# Nanobody edits against a Suppressor of fused-like protein

The target is a Suppressor of fused-like domain-containing protein from Gammaproteobacteria: MELEYDIRRTIILGAYMDHWGMPKTRNLLTRDTRRVELYSFPPLPNDNVHRFATIGLSSCVFKDGRSCDAELLLTLPDVVASEQPDTIINYIFDIAAYVLESLGRSPKSEDLVPENQLAPEGWPKAILFDEPRGEPESLECFHVGAQHVNLLWLVPIFGSEYSLIKTEGVAAFDRATEKLEFSLVEVRRLPCA

The starting nanobody, numbered sequentially rather than by an antibody scheme: QVQLVESGGGVVQAGGSLRLSCAASGSSFSIDNMAWYRQAPGNVRRLVAAISSSGSFTNYEDSVRGRFTISRDNAENTVSLQMNSLKPEDTAIYYCNVEVKPENSQQFEFSWGQGTQVTVSS

Backbone model:
Amino acid sequence: MELEYDIRRTIILGAYMDHWGMPKTRNLLTRDTRRVELYSFPPLPNDNVHRFATIGLSSCVFKDGRSCDAELLLTLPDVVASEQPDTIINYIFDIAAYVLESLGRSPKSEDLVPENQLAPEGWPKAILFDEPRGEPESLECFHVGAQHVNLLWLVPIFGSEYSLIKTEGVAAFDRATEKLEFSLVEVRRLPCA
Amino acid sequence: QVQLVESGGGVVQAGGSLRLSCAASGSSFSIDNMAWYRQAPGNVRRLVAAISSSGSFTNYEDSVRGRFTISRDNAENTVSLQMNSLKPEDTAIYYCNVEVKPENSQQFEFSWGQGTQVTVSS
Repeated sequence: MELEYDIRRTIILGAYMDHWGMPKTRNLLTRDTRRVELYSFPPLPNDNVHRFATIGLSSCVFKDGRSCDAELLLTLPDVVASEQPDTIINYIFDIAAYVLESLGRSPKSEDLVPENQLAPEGWPKAILFDEPRGEPESLECFHVGAQHVNLLWLVPIFGSEYSLIKTEGVAAFDRATEKLEFSLVEVRRLPCA
Repeated sequence: QVQLVESGGGVVQAGGSLRLSCAASGSSFSIDNMAWYRQAPGNVRRLVAAISSSGSFTNYEDSVRGRFTISRDNAENTVSLQMNSLKPEDTAIYYCNVEVKPENSQQFEFSWGQGTQVTVSS
């Protein structure tokens, strides 16, 4: 596993670095025998977005023997990322564990997680998995050898937004967000619904 | 804080050889992965070679495979890059990179050298 992980890490980290520059830190998920790490990337010049992306989730195997084909991305305003680093790290690792243990399959764009207690205080408590909008198209999916890996954006959403998506679909949510003056990156935003 | 000292760069004719070295010093850290990156003018910094903490795994950029050899000395916290059969396209600033974990932390930090110039003339 270490040898295969190191090869996969080199490829995936290279893809991230081509677009986001040098990472600042990495954290290992210490409460699981599966090797999943979280890489932290400070804002690019001319933006204030801090990026947290996993490496290793796409090496994991579900109980039914299928391999996960996804890595996770969380984007936050840099000021928010700086206030609660350990809480944010734990949040993302809790979502990765949910994917592996509860969902039991690769997450897909438009998947939802109902309101939960994992989110930091004051954040929206439900989750939408989305394409990494606002990131380069080459990061939406990439190849690790013969494997196709999807990068999925974790979007914290309010319970009202979760309900809107459940009843009317993601397109209704997209239209509602077009009326906002706030970015979905801003976890301290108002709900659109 | 980890301090990185790179050496061994310079000017060489095509087909020649150079050996880069990088020594990590400091206290209260463990060192995990070590690597060499390079940056040609107008380009982003890209991986040349990486070596795992035990030395059991190495990885190379395709264009250098078979010509470059990465190695490490864990007793001296030193990583080296033996560069043979050098070509003009190997001309770049070469950067040492180490991933370090402070003694009282579960987090790894990326530490970079200041870079050493390698110039290969035809």

All structures and binding effects described here are computed, and none has been measured.

## CDR3 along the target's strand

Binder F108, in CDR3, lies against target R26 and shares a backbone hydrogen bond with it. What does F108Y do?

Prediction: The variant scores below the starting design, which remains the current lead. Y108 keeps both the hydrogen bond and the packing, so the contacts do not explain the cost of the added hydroxyl.

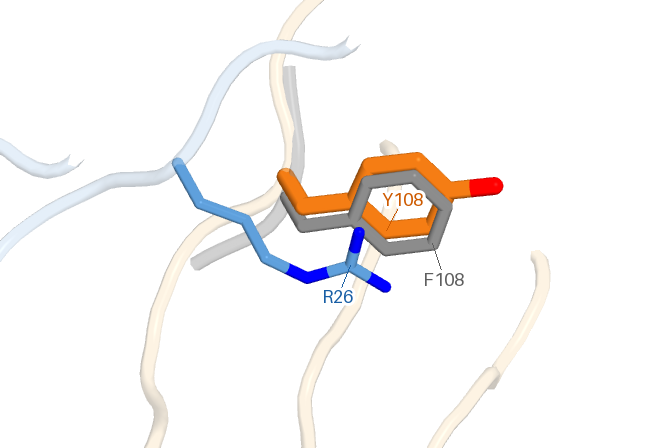
F108Y beside target R26, with the old side chain in gray, the new one in orange and the target in blue. Here and below, any dashes link polar atoms that lie close in one sampled model; the text goes by what most predictions agree on, which may be fewer bonds.

What happens when F108M puts a flexible chain in place of the ring that rests on target R26?

Prediction: The variant is predicted to bind far more weakly than the current lead. It cannot be placed reliably on the target, so its contacts are unknown. A flat ring may lie along arginine better than methionine does.

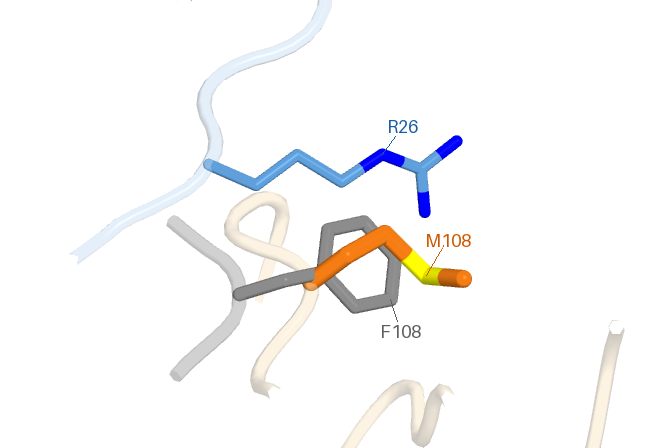
F108M beside target R26.

Binder F110 touches target P23, T25, R26 and Y39, and its backbone hydrogen-bonds to that of target K24. How does F108D+F110Y, which edits both rings near R26, fare?

Prediction: The pair is far inferior by the score, and its binding geometry is uncertain. Aspartate might seem a natural partner for arginine, but it gives up the ring's surface and is costly to bury. This variant alone cannot separate the two edits.

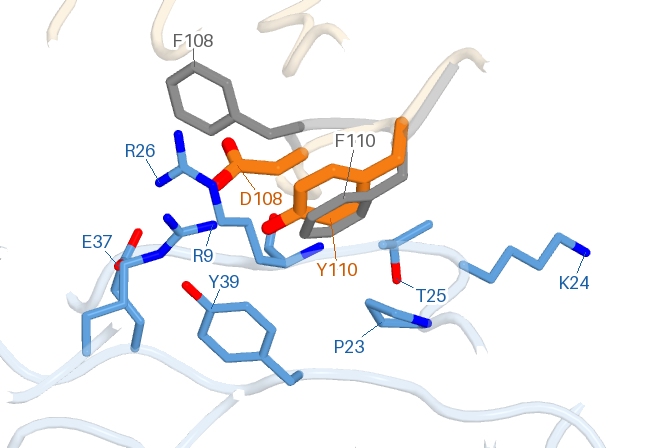
F108D+F110Y laid onto the earlier design's pose, with target residues including P23, K24, T25, R26 and Y39.

## Contacts with the target's helix and strand

Binder N59, in CDR2, only grazes T10 on a target helix. What is the effect of N59Y?

Prediction: The edit is predicted to destabilize the complex greatly. No dependable arrangement of the two proteins emerges. One possibility is that the space beside the helix is too small for tyrosine, since a light contact need not mean spare room.

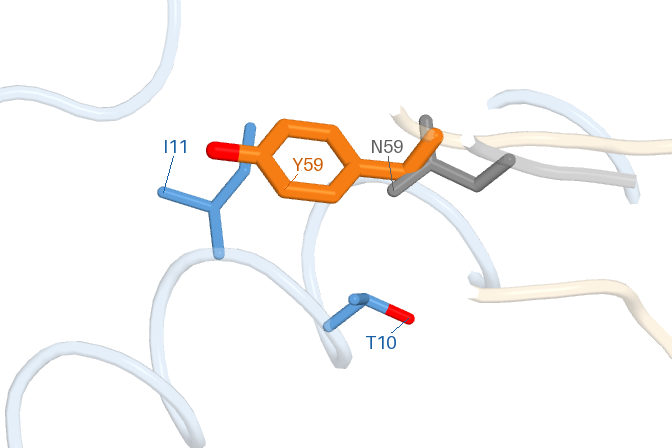
N59Y near target T10 and I11.

Binder Q107, in CDR3, rests against target strand residues T25 and N27. How does Q107W compare with the current lead?

Prediction: It scores below the current lead. W107 touches the same two residues, so the contacts offer no clear cause. These small polar neighbors may suit glutamine better than a bulky indole ring.

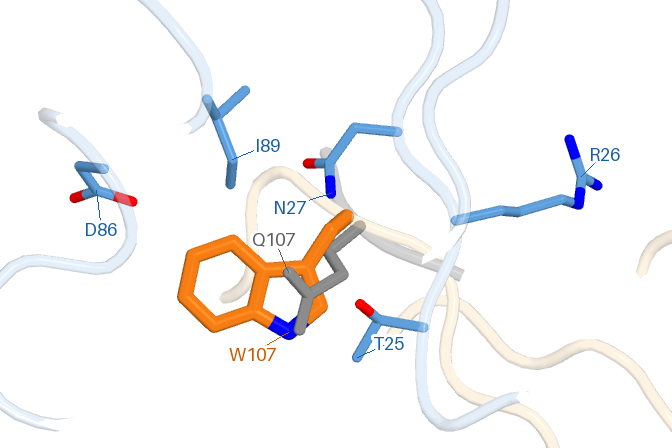
Q107W with target T25, R26, N27, D86 and I89.

Binder D32, in CDR1, forms a salt bridge with target R26, while binder F110 sits against P23, T25, R26 and Y39. What follows from D32E+F110W?

Prediction: Much weaker binding is predicted, and the new contacts cannot be assigned. Both edits keep the chemical class but add size. Glutamate could misalign the salt bridge, tryptophan could crowd its neighbors, or both could contribute.

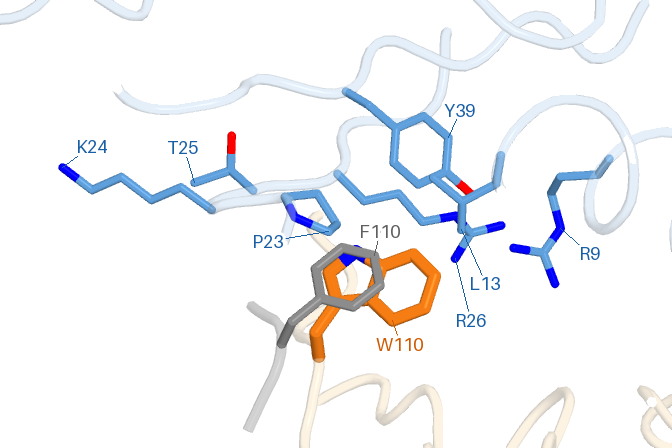
The F110W edit among target residues including P23, T25, R26 and Y39.

Binder F108 and F110 both lean on target R26. What does F108L+F110Y do to the complex?

Prediction: The variant scores far below the current lead and yields no trustworthy placement. Leucine preserves hydrophobic character at position 108 but lacks a flat face. That may matter, although the accompanying tyrosine could account for the loss.

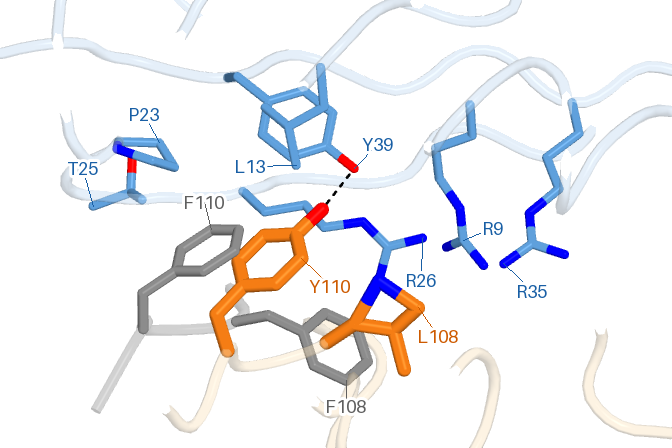
F108L+F110Y with target residues including P23, T25, R26, R35 and Y39.

How does F110Y fare alone, adding a hydroxyl to the ring that meets target P23, T25, R26 and Y39?

Prediction: This single edit is predicted to destabilize the complex severely, and the starting design remains the current lead. The bound geometry is unresolved, but the site plausibly lacks room or a hydrogen-bond partner for the hydroxyl. Because F110Y is enough for a large loss, the earlier pairs containing it say little about F108D or F108L.

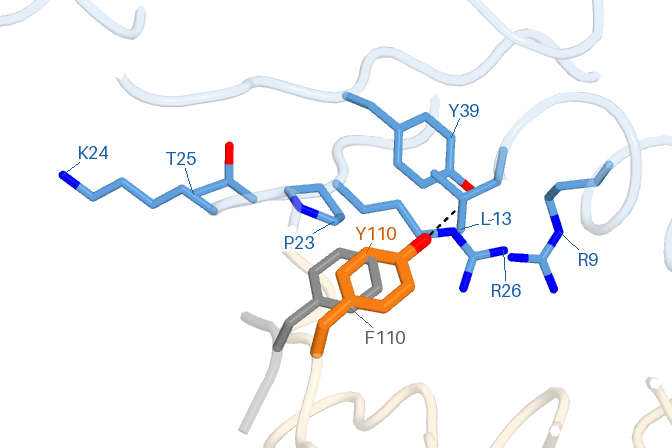
F110Y with target R9, L13, P23, K24, T25, R26 and Y39.

## CDR2 beside target D6

Binder S52 makes only slight contact with D6 on the target helix. What is the result of S52V?

Prediction: The variant is superior by the score and becomes the current lead, carrying V52 forward. Valine still only brushes D6, and the contact changes lie elsewhere. Binder framework residue Y37 gains contact with target M22 as binder R45 loses it, and binder F110 adds packing against target K24. The benefit may come from a small shift in how the nanobody sits.

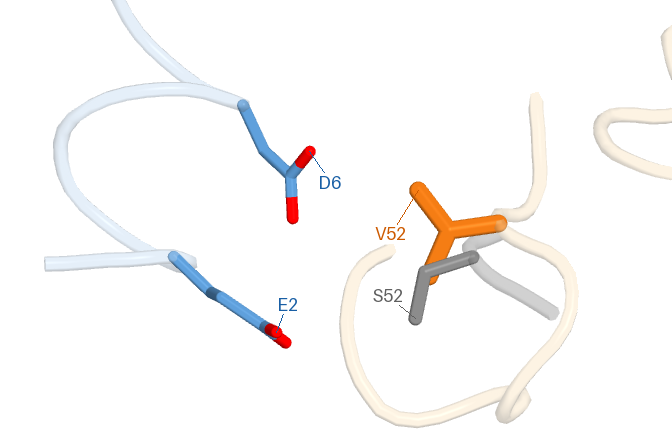
S52V near target E2 and D6.

Binder V52 skims target D6, and its neighbor S53 has no consistent contact with the target. How does V52N+S53P compare?

Prediction: The pair is predicted to bind more tightly, and the current lead now carries N52 and P53. N52 forms a hydrogen bond to D6, a good match between an amide donor and a carboxylate acceptor. P53 makes no lasting target contact, though proline may stiffen the loop in a useful shape. Neither edit is tested alone, so the gain belongs to the pair.

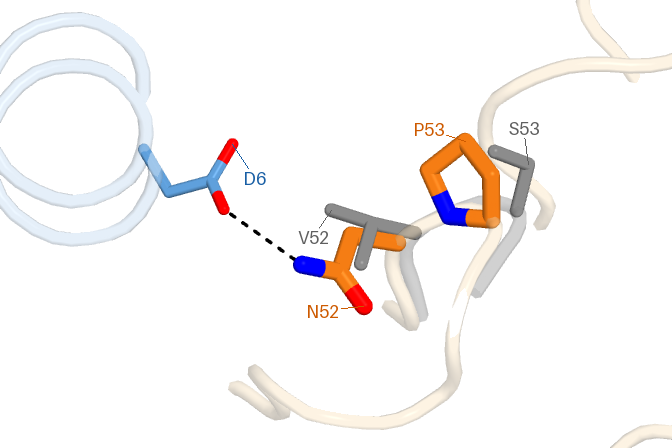
V52N+S53P beside target D6.

## CDR3 and CDR2 across the strand and helix

In the current lead, binder F110 still rests on target P23, T25, R26 and Y39. What does F110M change?

Prediction: The variant is far inferior by the score. M110 keeps the backbone hydrogen bond to K24 and touches P23, K24, T25 and Y39, but not R26. Elsewhere, binder N52 loses its bond to target D6, and binder Y37 leaves target M22. Binder V44, R45 and L47 gain contacts with target D18, M22 and T10, respectively. These scattered changes suggest that the phenyl ring helps set the orientation of the whole nanobody.

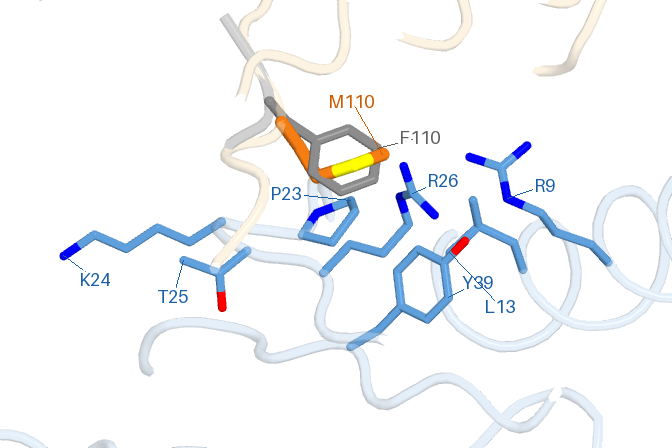
F110M among target residues including P23, K24, T25, R26 and Y39.

What if F110S puts a small polar side chain where the ring meets target P23, T25, R26 and Y39?

Prediction: A large destabilization of the complex is predicted. The model is too uncertain to show new contacts, but serine probably leaves empty much of the space that phenylalanine fills.

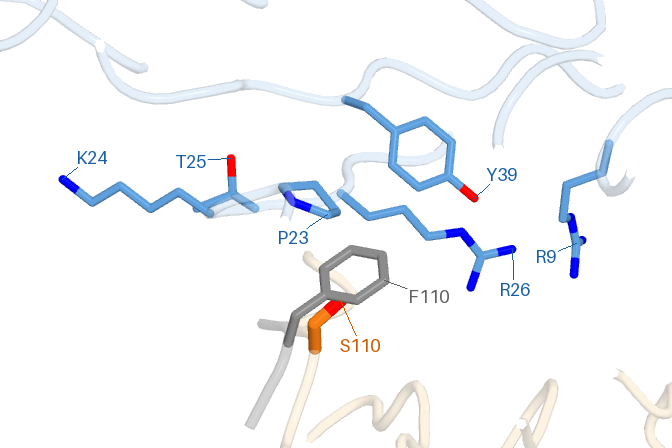
F110S with target R9, P23, K24, T25, R26 and Y39.

Binder F57, in CDR2, covers target helix residues L3, D6 and I7, while binder F110 occupies the site by target P23 and Y39. Where does F57Y+F110L stand?

Prediction: It scores far below the current lead, with no settled binding mode. Leucine may fail to reproduce the ring's shape at position 110, in keeping with the other replacements there. A hydroxyl at position 57 might also be unwelcome near nonpolar L3 and I7, but its effect is not isolated.

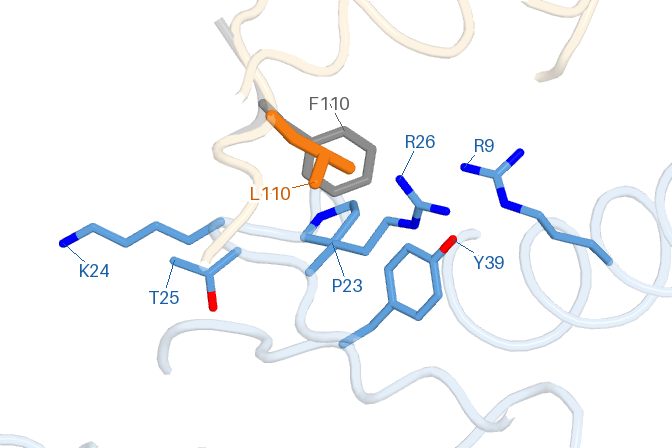
The F110L edit with target R9, P23, K24, T25, R26 and Y39.

Binder N52 hydrogen-bonds to target D6, and binder F108 lies along target R26. What comes of N52E+F108I?

Prediction: The variant is predicted to bind much more weakly. E52 loses the hydrogen bond and has no stable target contact, whereas I108 retains the backbone bond and packing with R26. Repulsion between E52 and the likewise negative D6 is a plausible cause, though losing the ring at position 108 may also contribute.

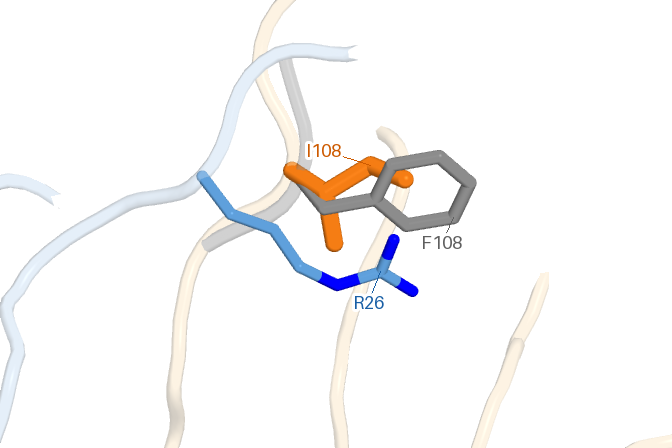
The F108I edit beside target R26.

With N52 and P53 in place, binder F108 still has its packing and backbone bond to target R26. How does F108Y fare in this setting?

Prediction: It scores about level with the current lead, which keeps F108. Y108 makes the same contacts as phenylalanine. The edit is unfavorable in the starting design and neutral here, which suggests that tolerance for the hydroxyl depends on the rest of the binder.

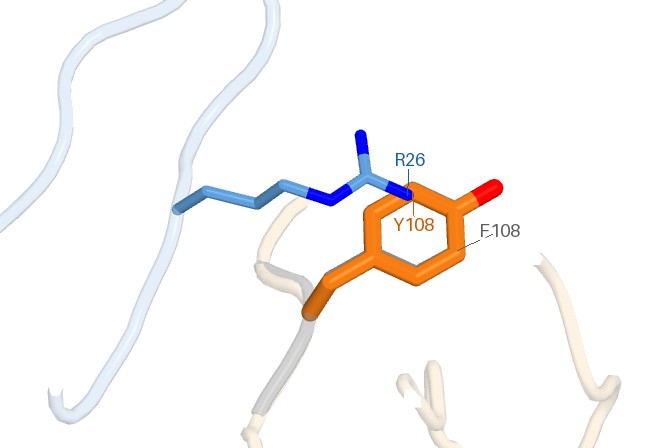
F108Y next to target R26.

## The whole interface

The best design overall is the starting nanobody with S52N+S53P, and it scores far above the start, with a confidently modelled interface: QVQLVESGGGVVQAGGSLRLSCAASGSSFSIDNMAWYRQAPGNVRRLVAAINPSGSFTNYEDSVRGRFTISRDNAENTVSLQMNSLKPEDTAIYYCNVEVKPENSQQFEFSWGQGTQVTVSS

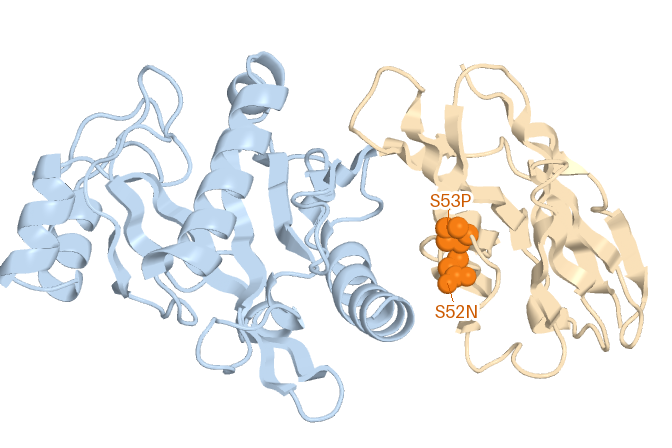
The final complex, with the target in pale blue, the binder in pale orange and the side chains changed by S52N+S53P as orange spheres.

The predictions favor a CDR3 that pairs with the target's strand, through backbone hydrogen bonds from binder F108 to R26 and from binder F110 to K24. Position 110 appears to need phenylalanine: tyrosine, methionine and serine each score far lower alone, as do tryptophan and leucine in pairs. Position 108 does best with an aromatic ring, phenylalanine being the safer choice, and position 107 does better with glutamine than with tryptophan.

On the target's helix, the predictions favor asparagine at binder position 52 as a donor to D6, together with proline at 53. Binder F57 covers L3, D6 and I7, and binder N59 rests on T10. The best design also keeps salt bridges from binder D32 to target R26 and from binder E99 to target R9 and R26, while the framework rings Y37 and W112 lie against target M22. No variant isolates the contribution of F57, these acids or these framework rings.

The predictions argue against replacing binder F110, against methionine at 108, and against bulky rings at 59 and 107. With less certainty, they also discourage a negative charge at binder position 52, beside target D6.